# Tuning a minibinder against a Corynebacterium helix-turn-helix domain protein

The starting design is a 66-residue minibinder that lays its third strand alongside a strand of its target, a helix-turn-helix domain protein from Corynebacterium.

Target sequence: MDLEQRIDALERRLAALEAQQPSLENGIISFQGDVLLEGRAYQYAWTRPADHLTGDAFFESLERVSALAHPIRHAILARLLEGPASVNDLVDSGISSSGTAYHHLSALQSAGWVRKIHGTFEIPPARVIPLLTIIAASEDNT

Starting design: MEAITKEEAFELAKESLSEGKKVSLERDPKGYVYLKAEGENFKMDLMLSDVEGLDPDEFMEEAKNQ

The predicted pose of the binder on its target:
């Protein structure tokens, strides 16, 4: 076997090994949180390759992100960060009327930001730090 | 925060299992592997940096046997 054939064989073996292990050459994105909200501790850590976020995930996030883009929904979520609330609690807090609250809670629930438990609504525990991370990332850094 | 080594993932998996958390090791279609652990107000979802020869089922079986 001449030298060129040996090099070709090694290159094929290297390509096969590289196909078994995904590349990290474009880096990773991560976020984490360790917070105490109204006496409740939340911990969250998340990492992904950057290529994950620039691919299909970029476009699949639209409905979840767009669900947050409303003043009443922000007010509802800010209240739910303090703890679970009924529709009556939201009305008593001056956030909205009952019918309007149900409408916005339904939209938040469909997008996975809110869930209903025993007649009250809450932010699912696993969504607390992701929500706060989106808020943090939206800050103007210029 | 960096991707974790499979040795670091193994230690985290054992610790999380001993704390009663739900733990899995999952491979996506592109071959990336993630350690996931979940408790009441806890979630960890971390990419591994080295996955050559890694079998998720064997990994989890060994972590459970402590």
């Amino acid at each position: 076997m001449d030298l060129e054939q040996r090099i070709d064989a090694l290159e094929r073996r290297l390509a096969a090994l590289e196909a078994q292990q995904p590349s990290l050459e474009n880096g990773i994105i991560s976020f984490q949180g360790d917070v105490l909200l109204e006496g409740r501790a939340y911990q969250y850590a998340w990492t992904r390759p950057a290529d994950h976020l620039t691919g299909d995930a970029f476009f699949e996030s639209l409905e979840r992100v767009s669900a947050l883009a409303h003043p009443i929904r922000h007010a509802i979520l800010a209240r739910l960060l303090e703890g679970p609330a009924s529709v009556n609690d939201l009305v008593d807090s001056g956030i909205s009327s009952s019918g309007t609250a149900y409408h916005h809670l339904s939209a938040l629930q469909s997008a996975g930001w809110v869930r209903k438990i025993h007649g009250t609504f809450e932010i699912p525990p696993a969504r607390v730090i992701p929500l706060l991370t989106i808020i943090a990332a939206s800050e103007d850094n210029t | 925060m960096e991707a974790i080594t499979k040795e670091e993932a193994f230690e985290l998996a054992k610790e999380s299992l001993s704390e009663g958390k739900k733990v899995s090791l999952e491979r996506d279609p592109k071959g990336y592997v993630y350690l996931k652990a979940e408790g009441e107000n806890f979630k960890m979802d971390l990419m591994l940096s080295d996955v050559e020869g890694l079998d998720p089922d064997e990994f989890m079986e060994e972590a459970k046997n402590q």

Backbone hydrogen bonds join binder residues 41, 43 and 45 to the target's Gln43, Ala45 and Thr47. The binder's second strand, N-terminus and a later loop make further contacts around this pairing. All structures and binding outcomes here are computed predictions, not measurements.

Each variant is built on the current lead, initially the starting design, and compared with it.

## 1. Y34A

Binder Tyr34, on the second strand, rests against the target's Arg48. Is a colleague right to think that Y34A binds more poorly than the starting design?

Prediction: Yes, modelled binding is weaker, so Tyr34 stays. The variant has no reliable placement on the target. Alanine probably leaves the long Arg48 side chain without the support of the ring.

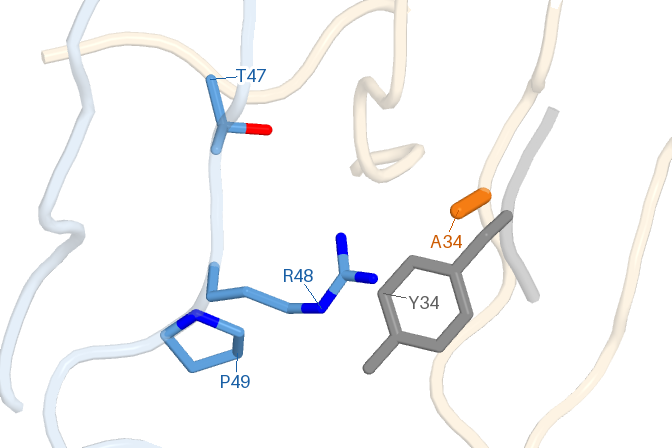
Y34A near target Thr47, Arg48 and Pro49, with the old side chain gray, the new one orange and target residues blue. Here and below, any dashes link polar atoms that lie close in one sampled model; only those that persist from model to model count as bonds in the text.

## 2. K43F

Binder Lys43, on the third strand, touches target Tyr44 and pairs its backbone with Gln43 and Ala45. What happens to binding with K43F?

Prediction: It is expected to improve, and this variant becomes the current lead. Phenylalanine keeps those contacts and also reaches Pro125 and Ala126 on a target helix. The ring likely covers this nonpolar patch better than a flexible, charged chain.

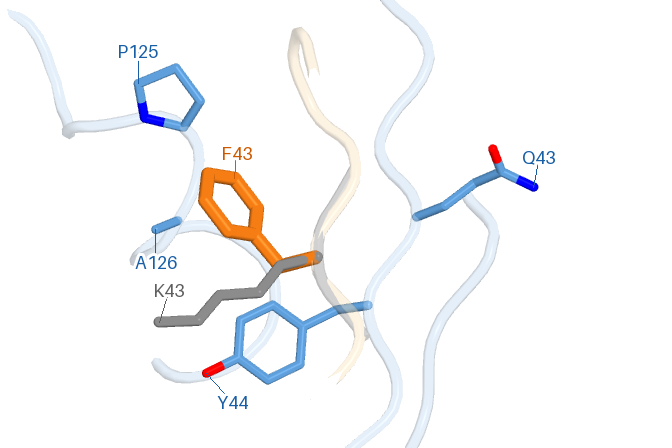
K43F with target Gln43, Tyr44, Pro125 and Ala126.

## 3. D45E

Binder Asp45, in the paired strand, lies against target Trp46 and forms a salt bridge with Arg48. How is binding affected by D45E?

Prediction: Very negatively in the model, so Asp45 stays. Glutamate preserves the backbone bonds and salt bridge but loses the Trp46 contact. Its extra methylene seems to spoil the fit, even though the charge is the same.

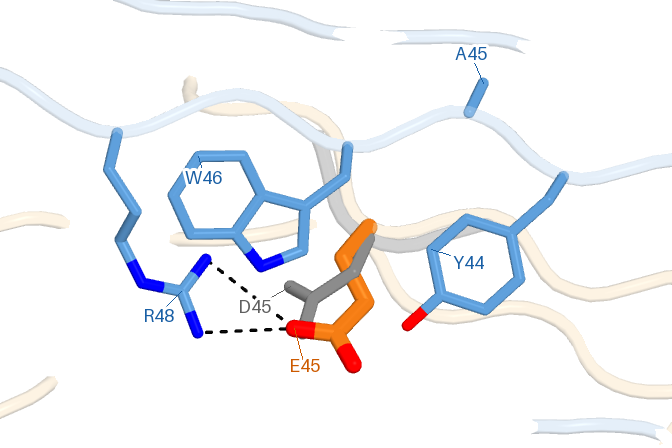
D45E with target Tyr44, Ala45, Trp46 and Arg48.

## 4. N41D

Binder Asn41, in the loop before the third strand, hydrogen-bonds to the backbone of target Ala41, touches Tyr42 and pairs with Gln43. Does N41D weaken binding, as a colleague suspects?

Prediction: Yes, computed binding falls, and the lead is unchanged. Aspartate keeps the Gln43 pairing and gains a salt bridge with target Arg40, but loses Ala41 and Tyr42. Its side chain cannot donate a hydrogen bond, which may cost more than the salt bridge returns.

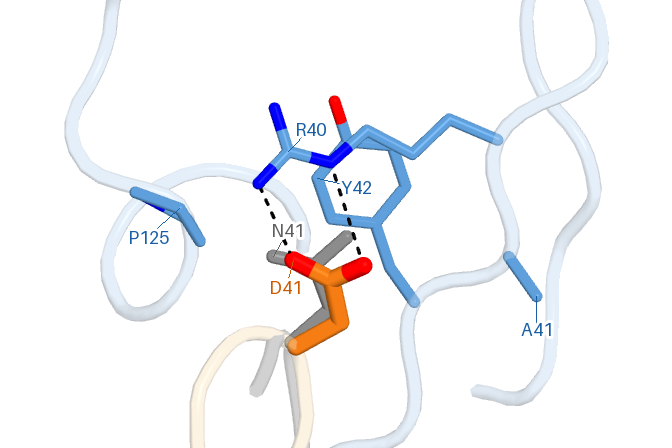
N41D with target Arg40, Ala41, Tyr42 and Pro125.

## 5. N41I

Binder Asn41 thus still meets target Ala41, Tyr42 and Gln43. What happens if we choose N41I?

Prediction: Modelled binding gets much weaker, and Asn41 stays. No dependable arrangement of the complex emerges. A plausible cause is that isoleucine's side chain has no polar group to offer the backbone of target Ala41.

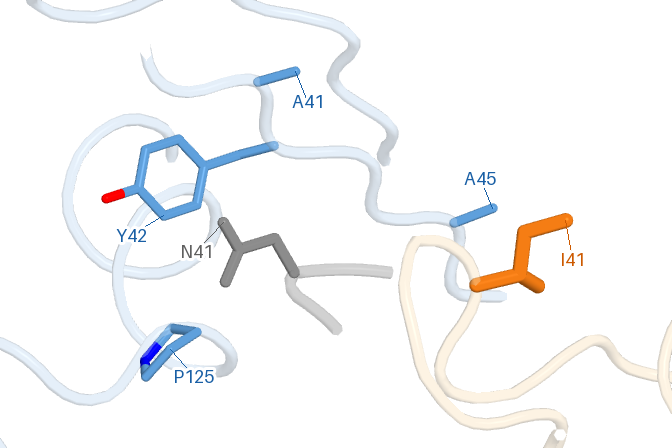
N41I, laid onto the earlier design's pose, with target Ala41, Tyr42, Ala45 and Pro125.

## 6. D45V

The side chain of binder Asp45 engages target Trp46 and Arg48. How does D45V affect binding?

Prediction: Expected binding drops sharply, and the variant is set aside. Its position on the target is uncertain, but valine cannot form the salt bridge. Together with D45E, this suggests that the site needs both negative charge and a short reach.

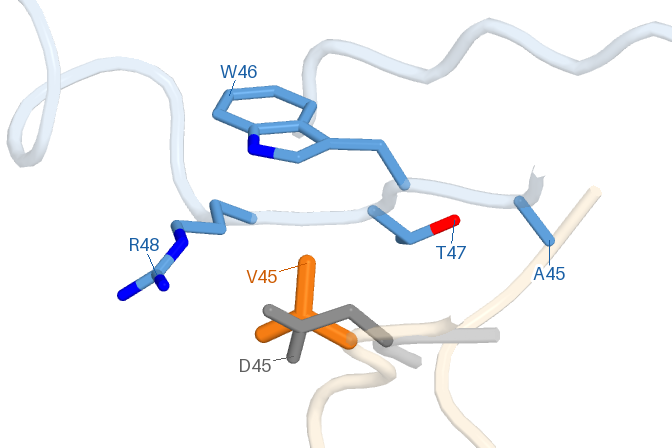
D45V with target Ala45, Trp46, Thr47 and Arg48.

## 7. M47E

Binder Met47, on the third strand, nestles among target Leu24, Ile28, Thr47, Arg48 and Pro49. A colleague expects M47E to bind more poorly than the current lead. Is that so?

Prediction: Yes, far more poorly in the model, so Met47 stays. The binder shifts, and glutamate forms a salt bridge with target Arg48 and hydrogen bonds to the backbone of Ala45 and Thr47. Binder Tyr32 leaves target Pro22, Ser23 and Pro49 for Arg48, binder Tyr34 hydrogen-bonds to that arginine, and binder Lys30 meets target His52. These gains apparently cannot make up for leaving the nonpolar patch around Leu24 and Ile28.

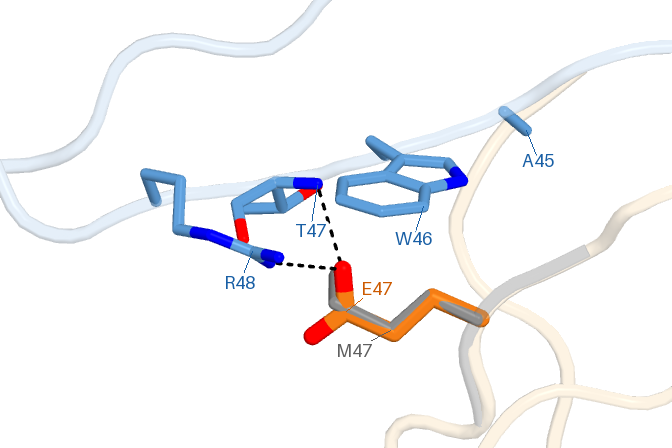
M47E, with the old binder laid onto the new pose, near target Ala45, Trp46, Thr47 and Arg48.

## 8. F42Q

Binder Phe42, on the third strand, leans against target Gln43. What happens to binding with F42Q?

Prediction: Computed binding improves, and the replacement joins K43F in the current lead. Glutamine touches the same residue, so the contacts do not explain the gain. A polar side chain may simply suit this polar neighbour better.

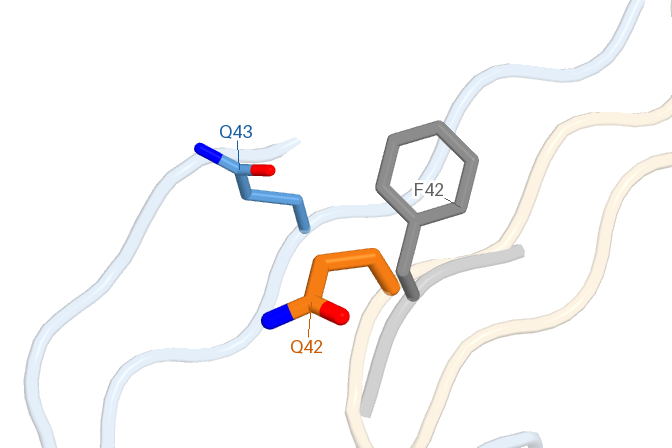
F42Q with target Gln43.

## 9. N41T

Binder Asn41 bonds to the target backbone at Ala41 and Gln43 and contacts Tyr42. How is binding affected by N41T?

Prediction: Positively, according to the model, and N41T is carried forward. Threonine keeps all these contacts. Its hydroxyl can donate a hydrogen bond, unlike the side chains of aspartate and isoleucine. Its advantage over asparagine is not evident from the contacts, though its branching may steady the backbone as it enters the strand.

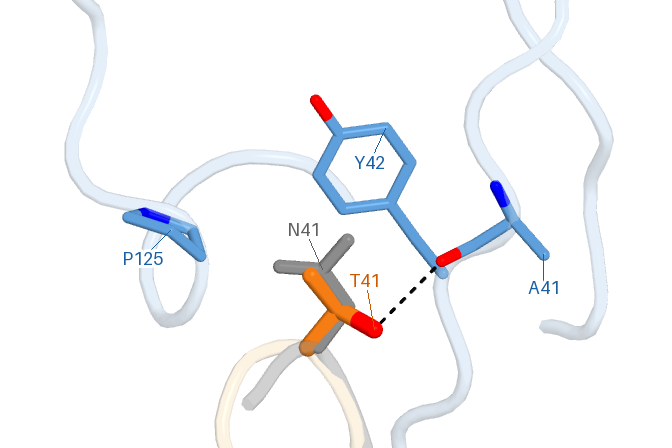
N41T with target Ala41, Tyr42 and Pro125.

## 10. F43K

Binder Phe43 covers target Tyr44, Pro125 and Ala126. Now that positions 41 and 42 have changed, is a colleague right that restoring lysine with F43K weakens binding?

Prediction: Yes, predicted binding is far weaker, so Phe43 stays. Lysine retains the backbone pairing and Tyr44 but loses Pro125 and Ala126, which supports the idea that reaching the helix matters.

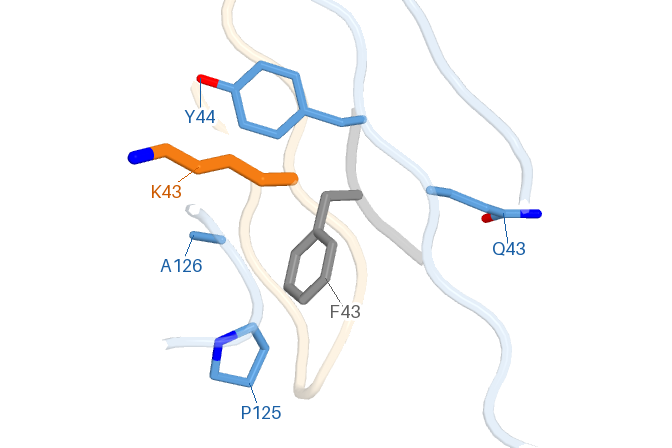
F43K with target Gln43, Tyr44, Pro125 and Ala126.

## 11. M47L

Binder Met47 contacts target Leu24, Ile28, Arg48 and Pro49, while its backbone bonds to Thr47. What happens if we go with M47L?

Prediction: Modelled binding strengthens, and this variant becomes the current lead. Leucine keeps those interactions and also presses against Thr47. Nearby, binder Tyr32 gains contact with target Leu24, while binder Val51 loses target Pro22. Leucine probably fills the nonpolar patch more snugly, with less flexibility to give up than methionine.

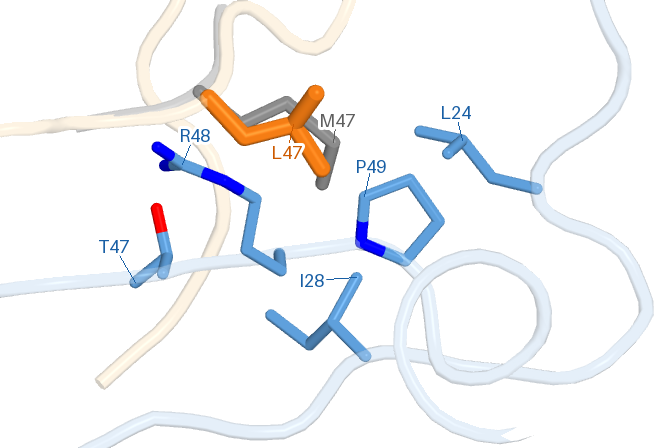
M47L with target Leu24, Ile28, Thr47, Arg48 and Pro49.

## 12. K36F

Binder Lys36, on the second strand, sits close to target Arg48, which is also positive. How does K36F affect binding?

Prediction: Hardly at all in the model, so Lys36 stays. Phenylalanine removes the like charge but finds no lasting contact with the target. Any repulsion from the lysine appears to be minor.

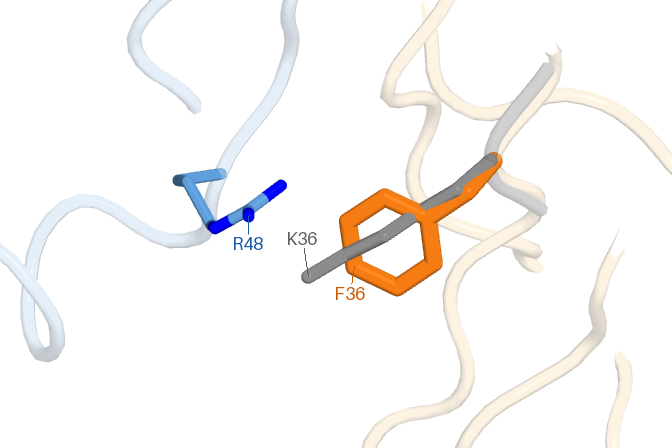
K36F with target Arg48.

## 13. Y32H

Binder Tyr32, on the second strand, lies against target Pro22, Leu24 and Pro49 and hydrogen-bonds to the Ser23 backbone. Does Y32H bind more poorly, as a colleague believes?

Prediction: No, computed binding is comparable, and the lead keeps Tyr32. Histidine holds the nonpolar contacts without the hydrogen bond, while binder Val51 trades target Gln21 for Pro22. The ring's packing may matter more than the bond to Ser23.

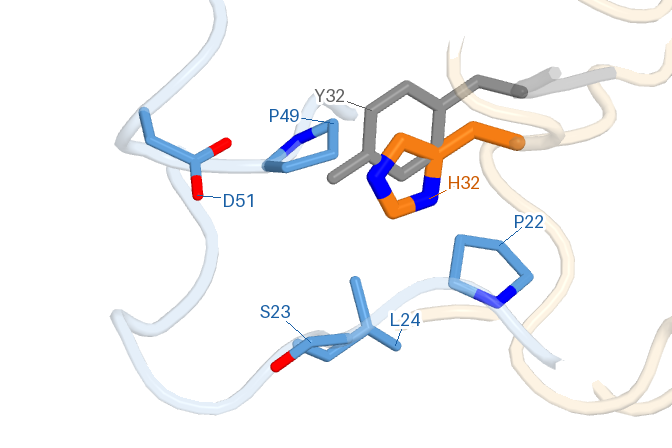
Y32H with target Pro22, Ser23, Leu24, Pro49 and Asp51.

## 14. E52K

Binder Glu52, in a loop, uses its backbone to hydrogen-bond to target Gln21. What happens to binding with the charge reversal E52K?

Prediction: It is expected to stay roughly unchanged, and Glu52 is retained. Lysine makes the same bond, which probably depends little on the side chain.

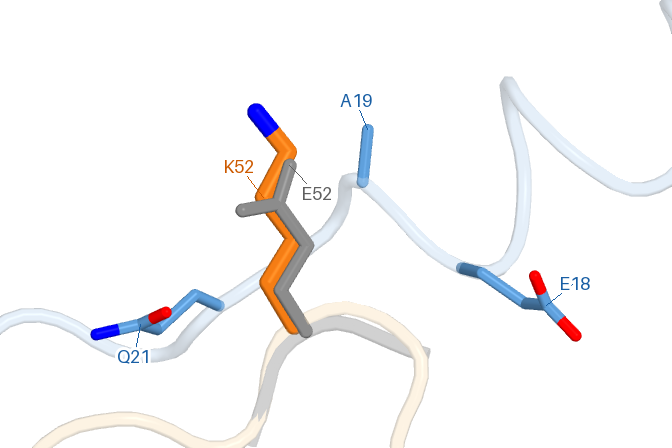
E52K with target Glu18, Ala19 and Gln21.

## 15. M1Q

Binder Met1, at the N-terminus, rests on target Ala45 and Thr47. How is binding affected by M1Q?

Prediction: Modelled binding suffers greatly, so Met1 stays. The variant settles into no trustworthy pose, leaving its contacts unknown. Glutamine is similar in length but polar, which suggests that nonpolar cover over this part of the target strand is important.

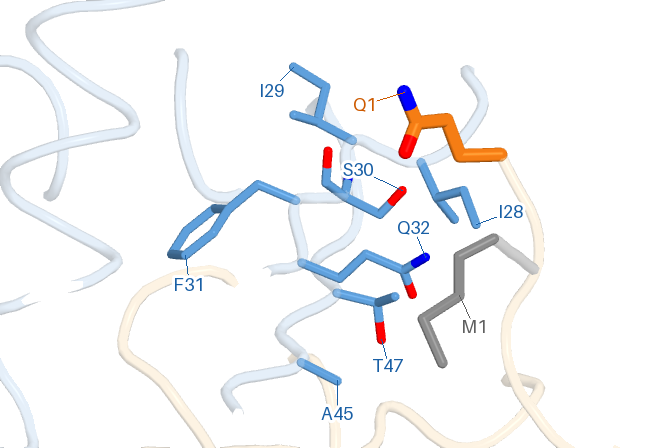
M1Q, laid onto the earlier design's pose, with target residues including Ile28, Ser30, Gln32, Ala45 and Thr47.

## 16. F43D

Binder Phe43 spans target Tyr44, Pro125 and Ala126. A colleague thinks F43D binds more poorly than the current lead. Is that true?

Prediction: Yes, predicted binding is much weaker, and Phe43 stays. Aspartate keeps the backbone pairing and touches Tyr44 and Ala126, but misses Pro125. Binder Lys36 also no longer sits near target Arg48. As with lysine at position 43, a charged group seems a poor substitute for a broad nonpolar ring.

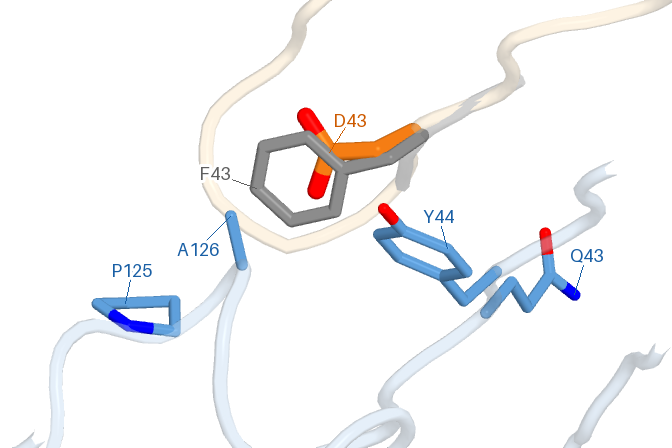
F43D with target Gln43, Tyr44, Pro125 and Ala126.

## What this target wants from a binder

The best design of the series carries N41T/F42Q/K43F/M47L. It is predicted to bind far better than the starting design, and its interface is modelled with confidence.

Final design: MEAITKEEAFELAKESLSEGKKVSLERDPKGYVYLKAEGETQFMDLLLSDVEGLDPDEFMEEAKNQ

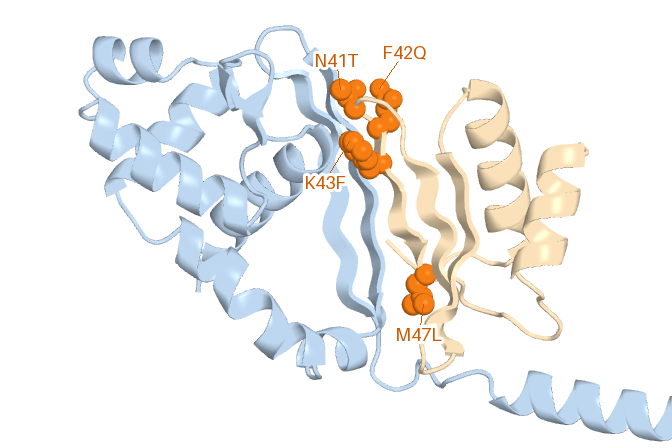
The whole final complex, with the target pale blue, the binder pale orange and side chains that differ from the start as orange spheres.

The predictions favor a binder strand paired with the target's and anchored by nonpolar side chains. Phenylalanine at binder position 43 covers target Tyr44, Pro125 and Ala126, while leucine at 47 fills the patch around target Leu24, Ile28 and Pro49. Between them, a short, acidic aspartate at 45 serves both target Trp46 and Arg48.

Where the binder strand begins, the predictions favor a neutral hydrogen-bond donor at 41, with threonine the best tried, and glutamine over phenylalanine at 42. They also favor keeping binder Met1 and Tyr34. Binder positions 32, 36 and 52 each tolerate the one replacement tried.

The changes to avoid, on these predictions, are charge at binder positions 43 or 47, a longer or nonpolar residue at 45, aspartate or isoleucine at 41, alanine at 34 and glutamine at 1. A new salt bridge is not expected to help when it comes at the cost of the packing and hydrogen bonds already in place.